# An antibody Fv against an XRE family transcriptional regulator

A lysine projected from one helix of the target, an XRE family transcriptional regulator from Eubacteriales, into a cluster of three acidic antibody side chains. Around it lay aromatic rings, charged groups and an accessible stretch of backbone.

Target sequence: MSLEKNIARFIKNRGIQLTVISRATGIPYMALYDTFFNEKKERQIRGKELIAVSDFLGINPKEFTDNSDGEGTREK

Starting Fv: VH: EVQLQQSGPELVKPGASVKISCKASGYSFTFSSINWVKQSHGKNLEWIGLIDLEEGKTRYNQKFKGKATLTVDKSSRTAYMELLSLTSEDSAVYYCARSLVVDPQLQVWGAGTTVTVSS VL: DIQMTQTTSSLSASLGDRVTISCRASQDISFYLHWYQQKPDGTVNLLIFYTDILHSGVPSRFSGSGSGTDYSLTISNLEQEDIATYFCQQTNSYPLTFGGGTKLEIK

The predicted pose of the binder on its target:
Amino acid sequence: MSLEKNIARFIKNRGIQLTVISRATGIPYMALYDTFFNEKKERQIRGKELIAVSDFLGINPKEFTDNSDGEGTREK
Amino acid sequence: EVQLQQSGPELVKPGASVKISCKASGYSFTFSSINWVKQSHGKNLEWIGLIDLEEGKTRYNQKFKGKATLTVDKSSRTAYMELLSLTSEDSAVYYCARSLVVDPQLQVWGAGTTVTVSS
Amino acid sequence: DIQMTQTTSSLSASLGDRVTISCRASQDISFYLHWYQQKPDGTVNLLIFYTDILHSGVPSRFSGSGSGTDYSLTISNLEQEDIATYFCQQTNSYPLTFGGGTKLEIK
Repeated sequence: MSLEKNIARFIKNRGIQLTVISRATGIPYMALYDTFFNEKKERQIRGKELIAVSDFLGINPKEFTDNSDGEGTREK
Repeated sequence: EVQLQQSGPELVKPGASVKISCKASGYSFTFSSINWVKQSHGKNLEWIGLIDLEEGKTRYNQKFKGKATLTVDKSSRTAYMELLSLTSEDSAVYYCARSLVVDPQLQVWGAGTTVTVSS
Repeated sequence: DIQMTQTTSSLSASLGDRVTISCRASQDISFYLHWYQQKPDGTVNLLIFYTDILHSGVPSRFSGSGSGTDYSLTISNLEQEDIATYFCQQTNSYPLTFGGGTKLEIK
């Protein structure tokens, strides 16, 4: 799974609204939607966006690369 | 493109049950919920509840607990609503509508299913 | 439950007009306000969500505004296809609730 898909699964599993993330980070709603939930576009998250989203969610983005299940769980 | 296809009109007797369907088509099923909305007399809209299409988890408007039961068949991508112990007050048009699990605005609506309860 | 009120139930206007439809919540809904259009044939479309974000494919003559308890939908340059009933909806709190609708007719 991509970094974006793994973070999207985390967002869903924690019940966090995309509009809340947009307001807290200043990232436009459609950019977040296209990055995390628009399967037709699969927009790649930008570096500053990843930092802002990770800070808001309280996650370490390195833990969401490959093999994650969307909960921040990783294999060693 | 996501489309919602609802089952046809139902004419039922008081006291009976009815089960209506909402089949989702298109590839954007991930992270989706199906919501159900009742429209009485072509006017008032009432949210009944939702079901997560992947996990089958439900949330109900307390007003409709005991009246409505929401289920999903994941393999056919079809959501169902069963209405129990029908009365004339249950006569309405029932819509299914898709939202993201993470945002509850109703992005795509079905055409509606008319349920008529007559004695 | 949060009550949503659309005090104008019916509205007549001419082609090309600008109209504003109001929606009031019984308590602060923090911009979690959405607008739906129901055509005479029963077809329902999302127009605007989160107060002012246009849904994909919605013409720019539709706009939304508001905050707190008071929200509005503005339709500029009315066209024949805008004949419909318009509903607001809040999603700040469960259960999700709708306004009573505003029927727009073109004279």

All structures and binding effects described here were computed, and experiments would be needed to confirm them. Residues are numbered sequentially along each chain.

The lysine was target Lys12, and its acidic partners were heavy-chain Asp52, Glu54 and Glu55. The third heavy-chain loop reached from there to target Tyr29, while the light chain met target Gln17, Thr19, Arg23 and Tyr29. Each design was built from the best so far, called the reference, and compared with it. Swaps were carried forward only when a design scored above the reference.

## 1. Heavy-chain 104 and light-chain 32

Arginine was put in place of both heavy-chain Pro104, which grazed target Gln17, and light-chain Tyr32, which rested against it. The design scored about level with the reference. Both arginines made only glancing contact, and light-chain Tyr50 lost its hydrogen bond to target Arg23, suggesting that this edge tolerated change.

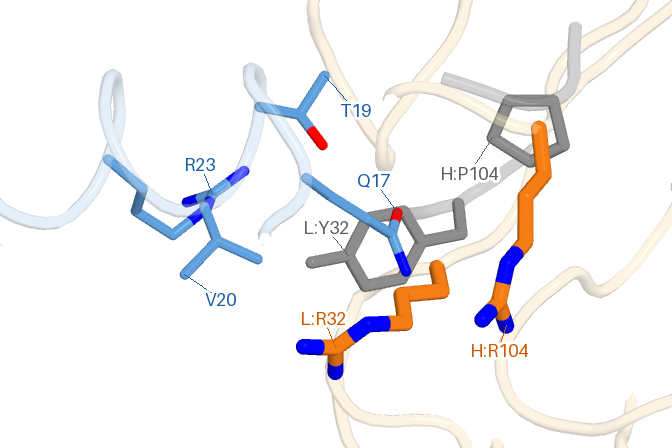
Arginines at light-chain 32 and heavy-chain 104 near target Gln17 and Val20, with old side chains gray, new ones orange and target residues blue. Only one of the repeated predictions is pictured each time, with dashes for its possible hydrogen bonds; only those that persist from model to model count as bonds in the text.

## 2. Heavy-chain 100 and 102, light-chain 50

The heavy chain took methionine in place of Leu100, which lay against target Tyr33 and Phe37, and phenylalanine in place of Val102, which touched target Ile11, Lys12 and Phe37. Phenylalanine also went in place of light-chain Tyr50, a partner of target Thr19 and Arg23. The result scored below the reference and could not be placed reliably on the target. A ring may have been too bulky at position 102, although that swap was not isolated.

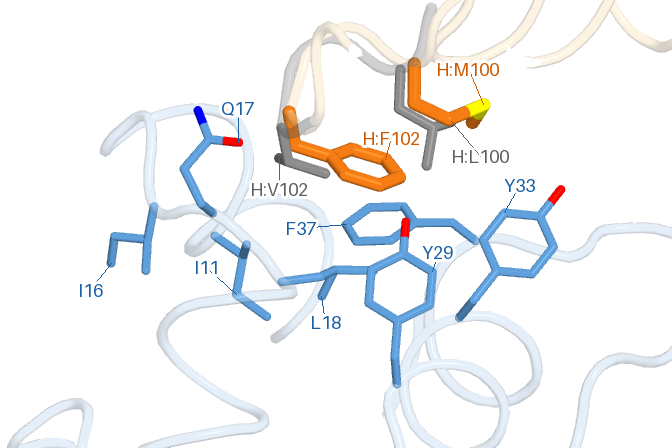
Phenylalanine at heavy-chain 102 and methionine at 100, with target Ile11, Tyr33 and Phe37.

## 3. Heavy-chain 30, light-chain 31 and 96

Glutamate went in place of heavy-chain Thr30, which hydrogen-bonded to target Glu39. The light chain received tyrosine in place of Phe31, which brushed target Arg23, and phenylalanine in place of Leu96, which had no consistent contact. This design scored above the reference and replaced it.

The glutamate formed salt bridges with target Lys5 and Arg9 and a backbone hydrogen bond with Lys12, while heavy-chain Glu54 lost its bridge to Lys12. Pairing an acid with this basic helix may have helped, but so may either light-chain swap.

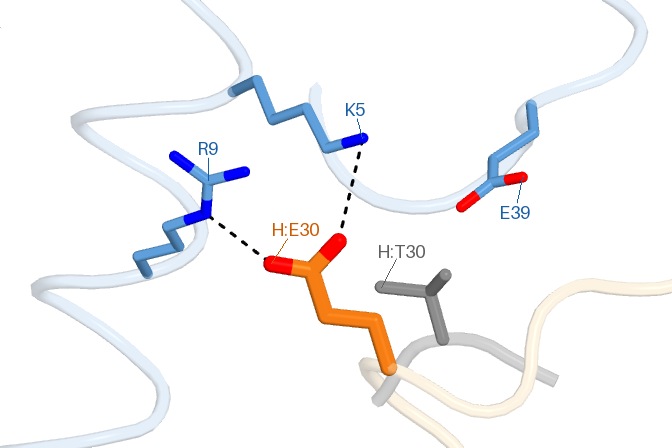
Glutamate in place of heavy-chain Thr30, with target Lys5, Arg9 and Glu39.

## 4. Heavy-chain 30 and 100

Phenylalanine stood in place of both heavy-chain Glu30, which bridged to target Lys5 and Arg9, and heavy-chain Leu100, which touched target Tyr33 and Phe37. The pair scored far below the reference, with no dependable model of the complex. One or both rings may have crowded the interface.

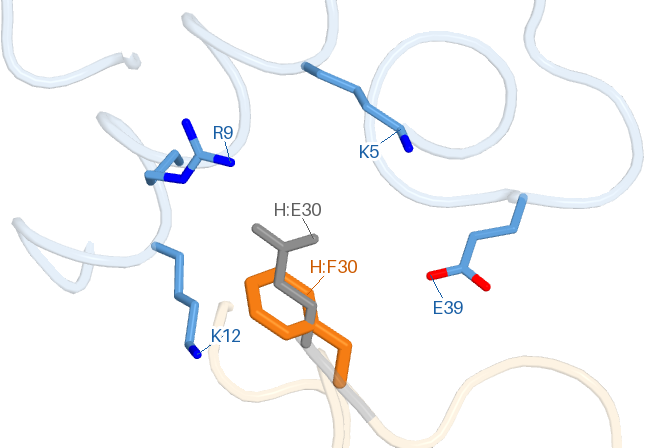
Phenylalanine in place of heavy-chain Glu30, with target Lys5, Arg9 and Lys12.

## 5. Heavy-chain 52 and 103, light-chain 50

The swaps were glutamate in place of heavy-chain Asp52, the partner of target Lys12, leucine in place of light-chain Tyr50, beside target Thr19 and Arg23, and isoleucine in place of heavy-chain Asp103. Asp103 had hydrogen-bonded to target Tyr29 and to the backbone of target Leu18 and Thr19.

The design scored far below the reference, and its placement was uncertain. A carboxylate can accept hydrogen bonds from neighboring backbone amides, whereas an isoleucine side chain cannot, which plausibly contributed.

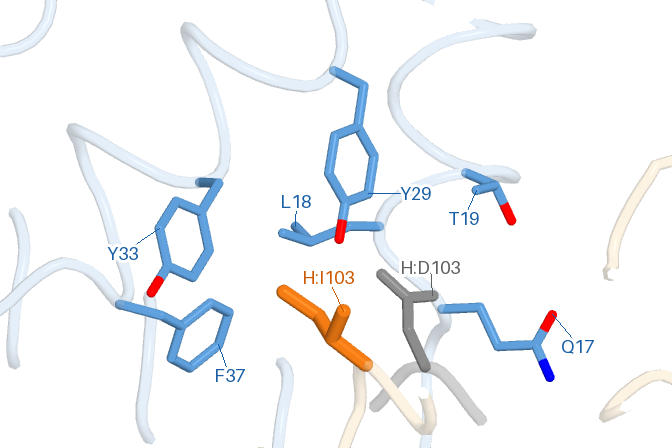
Isoleucine in place of heavy-chain Asp103, with target Leu18, Thr19 and Tyr29.

## 6. Heavy-chain 30 and light-chain 55

Threonine returned in place of heavy-chain Glu30, the partner of target Lys5 and Arg9, alongside arginine in place of light-chain His55, which had no regular contact. This combination scored below the reference and gave no trustworthy geometry. Both swaps made the antibody more positive, perhaps unfavorably for a largely basic site, but their effects could not be separated.

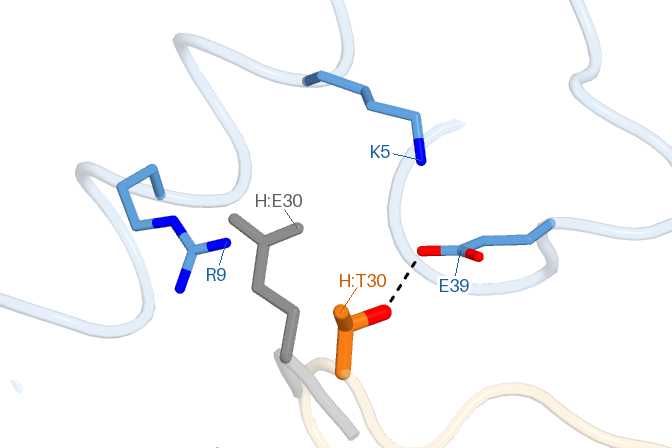
Threonine in place of heavy-chain Glu30, with target Lys5, Arg9 and Glu39.

## 7. Heavy-chain 52, 55 and 103

The heavy chain received isoleucine in place of Asp52 and aspartate in place of Glu55, altering two partners of target Lys12. It also took glycine in place of Asp103, which engaged target Leu18, Thr19 and Tyr29. Scoring far below the reference, the design had no settled orientation. The removal of two carboxylates from separate polar sites was a likely cause.

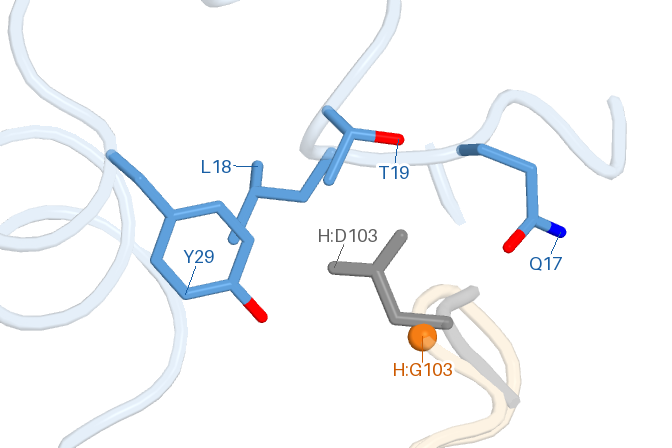
Glycine in place of heavy-chain Asp103, with target Leu18, Thr19 and Tyr29.

## 8. Light-chain 50 and 52

Threonine went in place of light-chain Tyr50, which touched target Thr19 and hydrogen-bonded to Arg23, and glutamate in place of light-chain Asp52, which formed a salt bridge with that arginine. The design scored about the same as the reference. Threonine only skimmed the two target residues and glutamate found no lasting partner, so the Arg23 contacts appeared to add little to predicted binding.

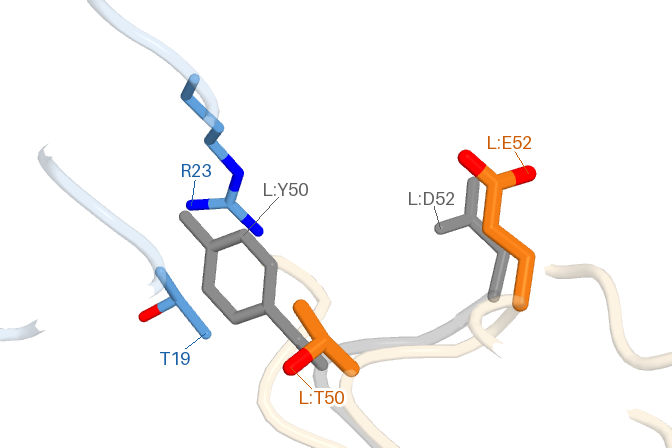
Threonine at light-chain 50 and glutamate at 52, with target Thr19 and Arg23.

## 9. Heavy-chain 107 and light-chain 50

Asparagine was put in place of heavy-chain Gln107, which grazed target Tyr29 and Tyr33, and phenylalanine in place of light-chain Tyr50, beside target Thr19 and Arg23. These swaps scored roughly even with the reference. Asparagine made no persistent contact, phenylalanine kept the packing without the hydrogen bond, and light-chain Tyr32 gained a hydrogen bond to target Gln17. The hydroxyl at position 50 seemed dispensable, which pointed to the heavy-chain swaps as the trouble in design 2.

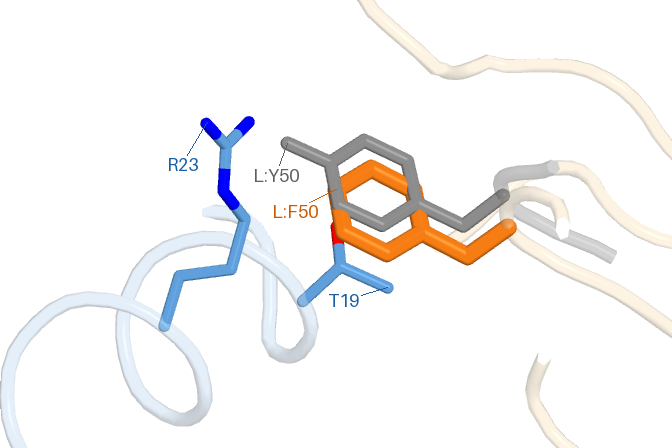
Phenylalanine in place of light-chain Tyr50, with target Thr19 and Arg23.

## 10. Heavy-chain 101 and 103

This design had phenylalanine in place of heavy-chain Val101, which leaned on target Lys12, and tyrosine in place of heavy-chain Asp103, which bonded to the target backbone and Tyr29. It scored far below the reference, leaving its contacts unresolved. Two large rings probably fitted poorly where short side chains had approached closely.

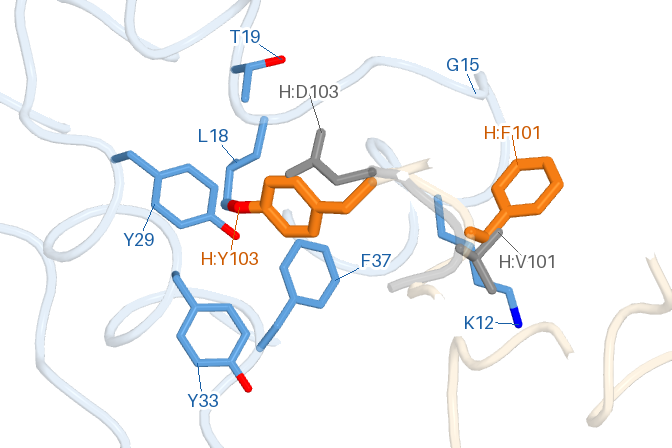
Tyrosine at heavy-chain 103 and phenylalanine at 101, with target Lys12, Leu18 and Tyr29.

## 11. Heavy-chain 101 and 103, light-chain 32

Leucine went in place of heavy-chain Val101, next to target Lys12. Asparagine went in place of both heavy-chain Asp103, at the target backbone, and light-chain Tyr32, which lightly touched target Gln17, Thr19 and Val20. The result scored far below the reference, without a reliable complex. Asparagine resembles aspartate in size but is neutral and trades an acceptor oxygen for a donor group, a likely mismatch for backbone amides. The other swaps may also have contributed.

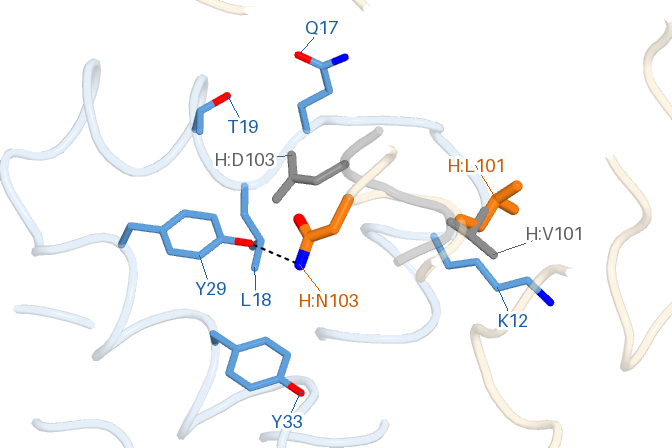
Asparagine at heavy-chain 103 and leucine at 101, with target Lys12, Leu18 and Thr19.

## 12. Heavy-chain 52, light-chain 49 and 50

Glutamate stood in place of heavy-chain Asp52, which paired with target Lys12. The light chain took arginine in place of Phe49, a framework residue against target Thr19 and Tyr29, and lysine in place of Tyr50, against target Thr19 and Arg23. Together they scored far below the reference, and no arrangement was convincing. Positive charge near Arg23, lost aromatic packing or the longer acid could each have been responsible.

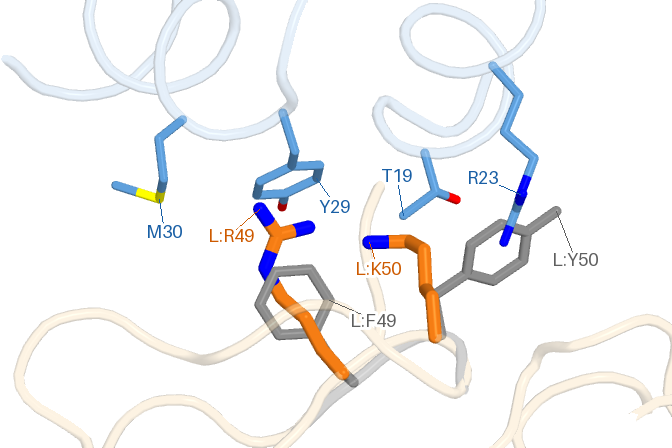
Lysine at light-chain 50 and arginine at 49, overlaid on the reference pose with target Thr19, Arg23 and Tyr29.

## 13. Heavy-chain 103 and light-chain 49

Two neighbors of target Thr19 and Tyr29 changed, with asparagine in place of heavy-chain Asp103 and tyrosine in place of light-chain Phe49. The design scored far below the reference and could not be positioned with confidence. Such a fall from two conservative swaps suggested exacting chemistry around Tyr29, without showing which swap mattered.

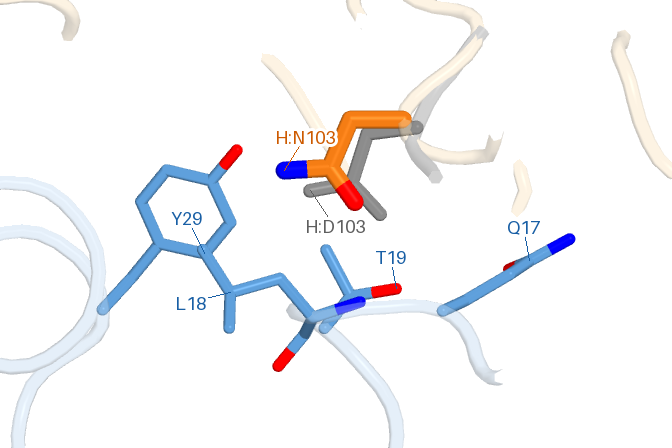
Asparagine in place of heavy-chain Asp103, overlaid on the reference pose with target Leu18, Thr19 and Tyr29.

## 14. Heavy-chain 102 and light-chain 54

Leucine was put in place of heavy-chain Val102, which touched target Ile11, Lys12 and Phe37, and glutamine in place of light-chain Leu54, which had no stable contact. The pair scored above the reference and was carried forward.

Leucine lay along target Lys12, Gly15, Ile16 and Gln17, with a backbone hydrogen bond to Gln17, while glutamine just reached target Met30. Heavy-chain Phe31, Asp103 and Gln107 gained packing, although heavy-chain Glu30 lost its bridge to target Lys5 and light-chain Tyr50 its packing against target Arg23. The longer aliphatic side chain may have seated the antibody better against the target loop, but it was not tested alone.

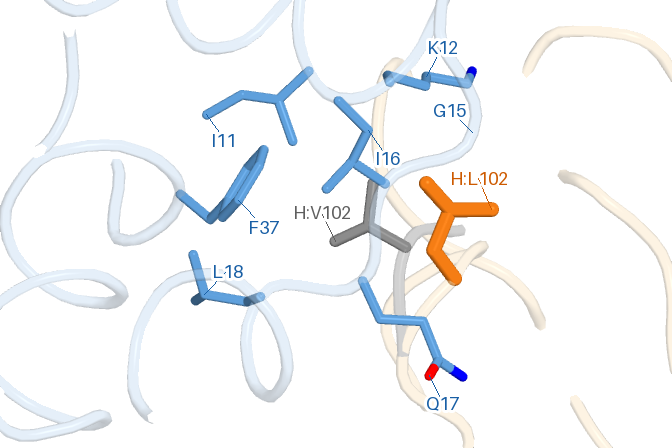
Leucine in place of heavy-chain Val102, with target Lys12, Gly15, Ile16 and Gln17.

## 15. Heavy-chain 27 and 103

Alanine went in place of heavy-chain Tyr27, which brushed target Glu39, and valine in place of heavy-chain Asp103, which contacted target Gln17, Leu18, Thr19 and Tyr29. This scored far below the reference, with no clear binding mode. Since the tyrosine had touched so little, losing the aspartate's hydrogen bonds was the likelier cause.

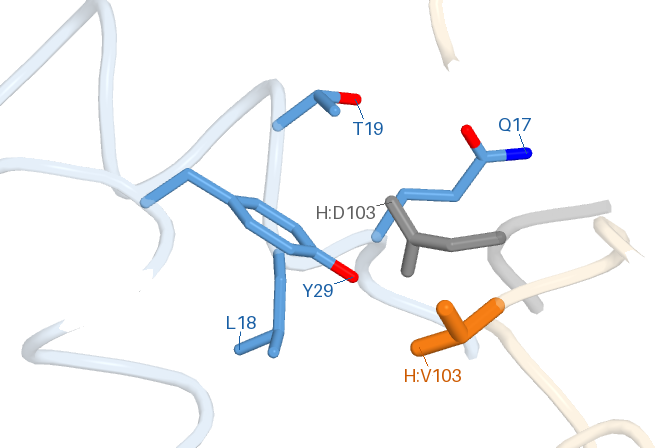
Valine in place of heavy-chain Asp103, with target Gln17, Leu18, Thr19 and Tyr29.

## 16. Heavy-chain 27, light-chain 49 and 56

Histidine stood in place of heavy-chain Tyr27, at the fringe of target Glu39. The light chain had tyrosine in place of Phe49, which rested on target Tyr29 and Met30, and valine in place of Ser56, which grazed Met30. The design scored far below the reference, and its geometry remained doubtful. It shared tyrosine at position 49 with design 13, hinting that a polar group was unwelcome there.

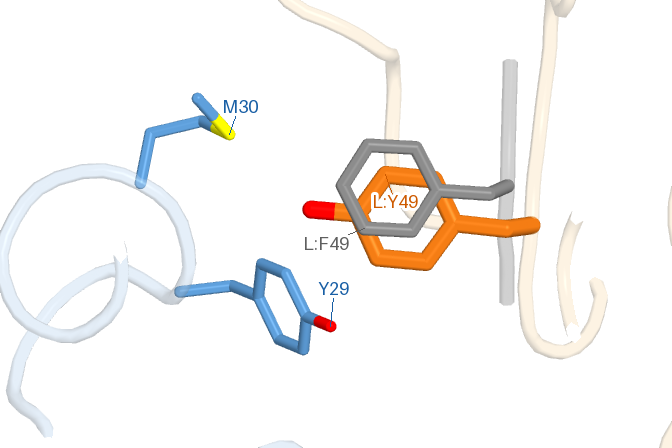
Tyrosine in place of light-chain Phe49, with target Tyr29 and Met30.

## 17. Heavy-chain 30 and light-chain 92

Threonine went in place of heavy-chain Glu30, which bridged to target Arg9 and made a backbone hydrogen bond with Lys12. Leucine went in place of light-chain Asn92, which had no sustained contact. The design scored far above the reference and succeeded it.

Threonine regained its hydrogen bond to target Glu39. Heavy-chain Glu54 recovered bridges to target Arg9 and Lys12, and heavy-chain Glu55 to Lys12, while heavy-chain Phe31 left target Lys5. Removing a competing acid may have let the cluster settle. Yet the same reversion had accompanied a decline in design 6, and the leucine found no steady partner, so the contacts did not fully explain the gain.

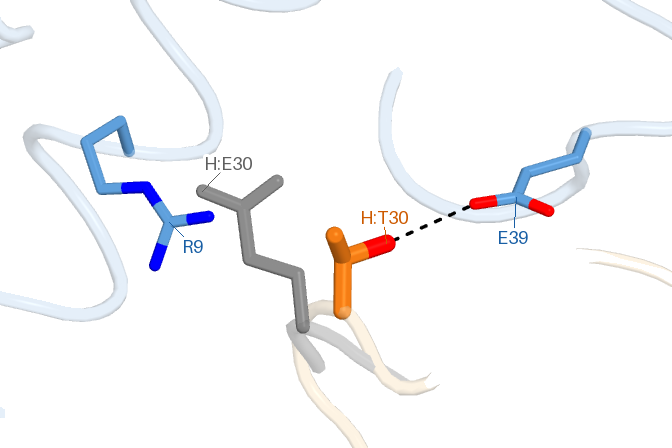
Threonine in place of heavy-chain Glu30, with target Arg9 and Glu39.

## What the target favored

Design 17 was the best overall, scoring far above the start with a confidently predicted interface. It retained heavy-chain Leu102 and light-chain Tyr31, Gln54, Leu92 and Phe96.

Final Fv: VH: EVQLQQSGPELVKPGASVKISCKASGYSFTFSSINWVKQSHGKNLEWIGLIDLEEGKTRYNQKFKGKATLTVDKSSRTAYMELLSLTSEDSAVYYCARSLVLDPQLQVWGAGTTVTVSS VL: DIQMTQTTSSLSASLGDRVTISCRASQDISYYLHWYQQKPDGTVNLLIFYTDIQHSGVPSRFSGSGSGTDYSLTISNLEQEDIATYFCQQTLSYPFTFGGGTKLEIK

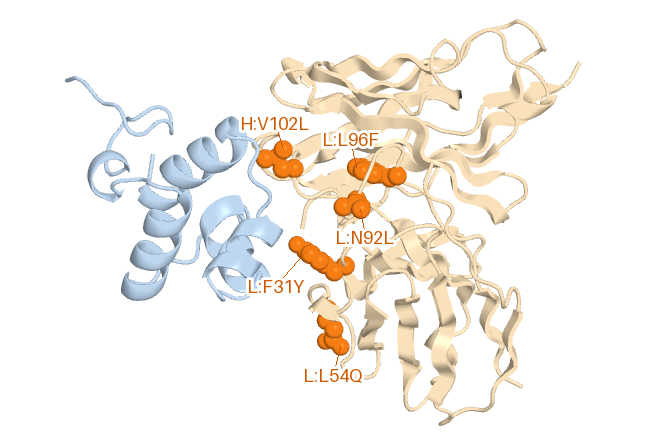
The final complex, with the target pale blue, the antibody pale orange and side chains that differ from the start as orange spheres.

The predictions favored two acidic anchors. Heavy-chain Asp52, Glu54 and Glu55 surrounded target Lys12, and heavy-chain Asp103 engaged target Tyr29 and the backbone of Leu18 and Thr19. Every design that replaced heavy-chain Asp103 or Asp52 scored far below its reference, though always with other swaps present.

Around those anchors, the predictions favored closely fitted nonpolar side chains: heavy-chain Phe31 on the target's Lys12 helix, heavy-chain Leu100, Val101 and Leu102 across the middle, and light-chain Phe49 on target Tyr29 and Met30. Threonine suited heavy-chain 30 in the final setting, although that preference depended on context. Light-chain Tyr31 and Tyr32 added hydrogen bonds to target Thr19 and Gln17 along a more forgiving edge, where light-chain 32 and 50 accepted some swaps.

The combined swaps argued against aromatic rings at heavy-chain 100 to 103, polar or charged groups at light-chain 49, and even conservative changes to the two anchoring aspartates.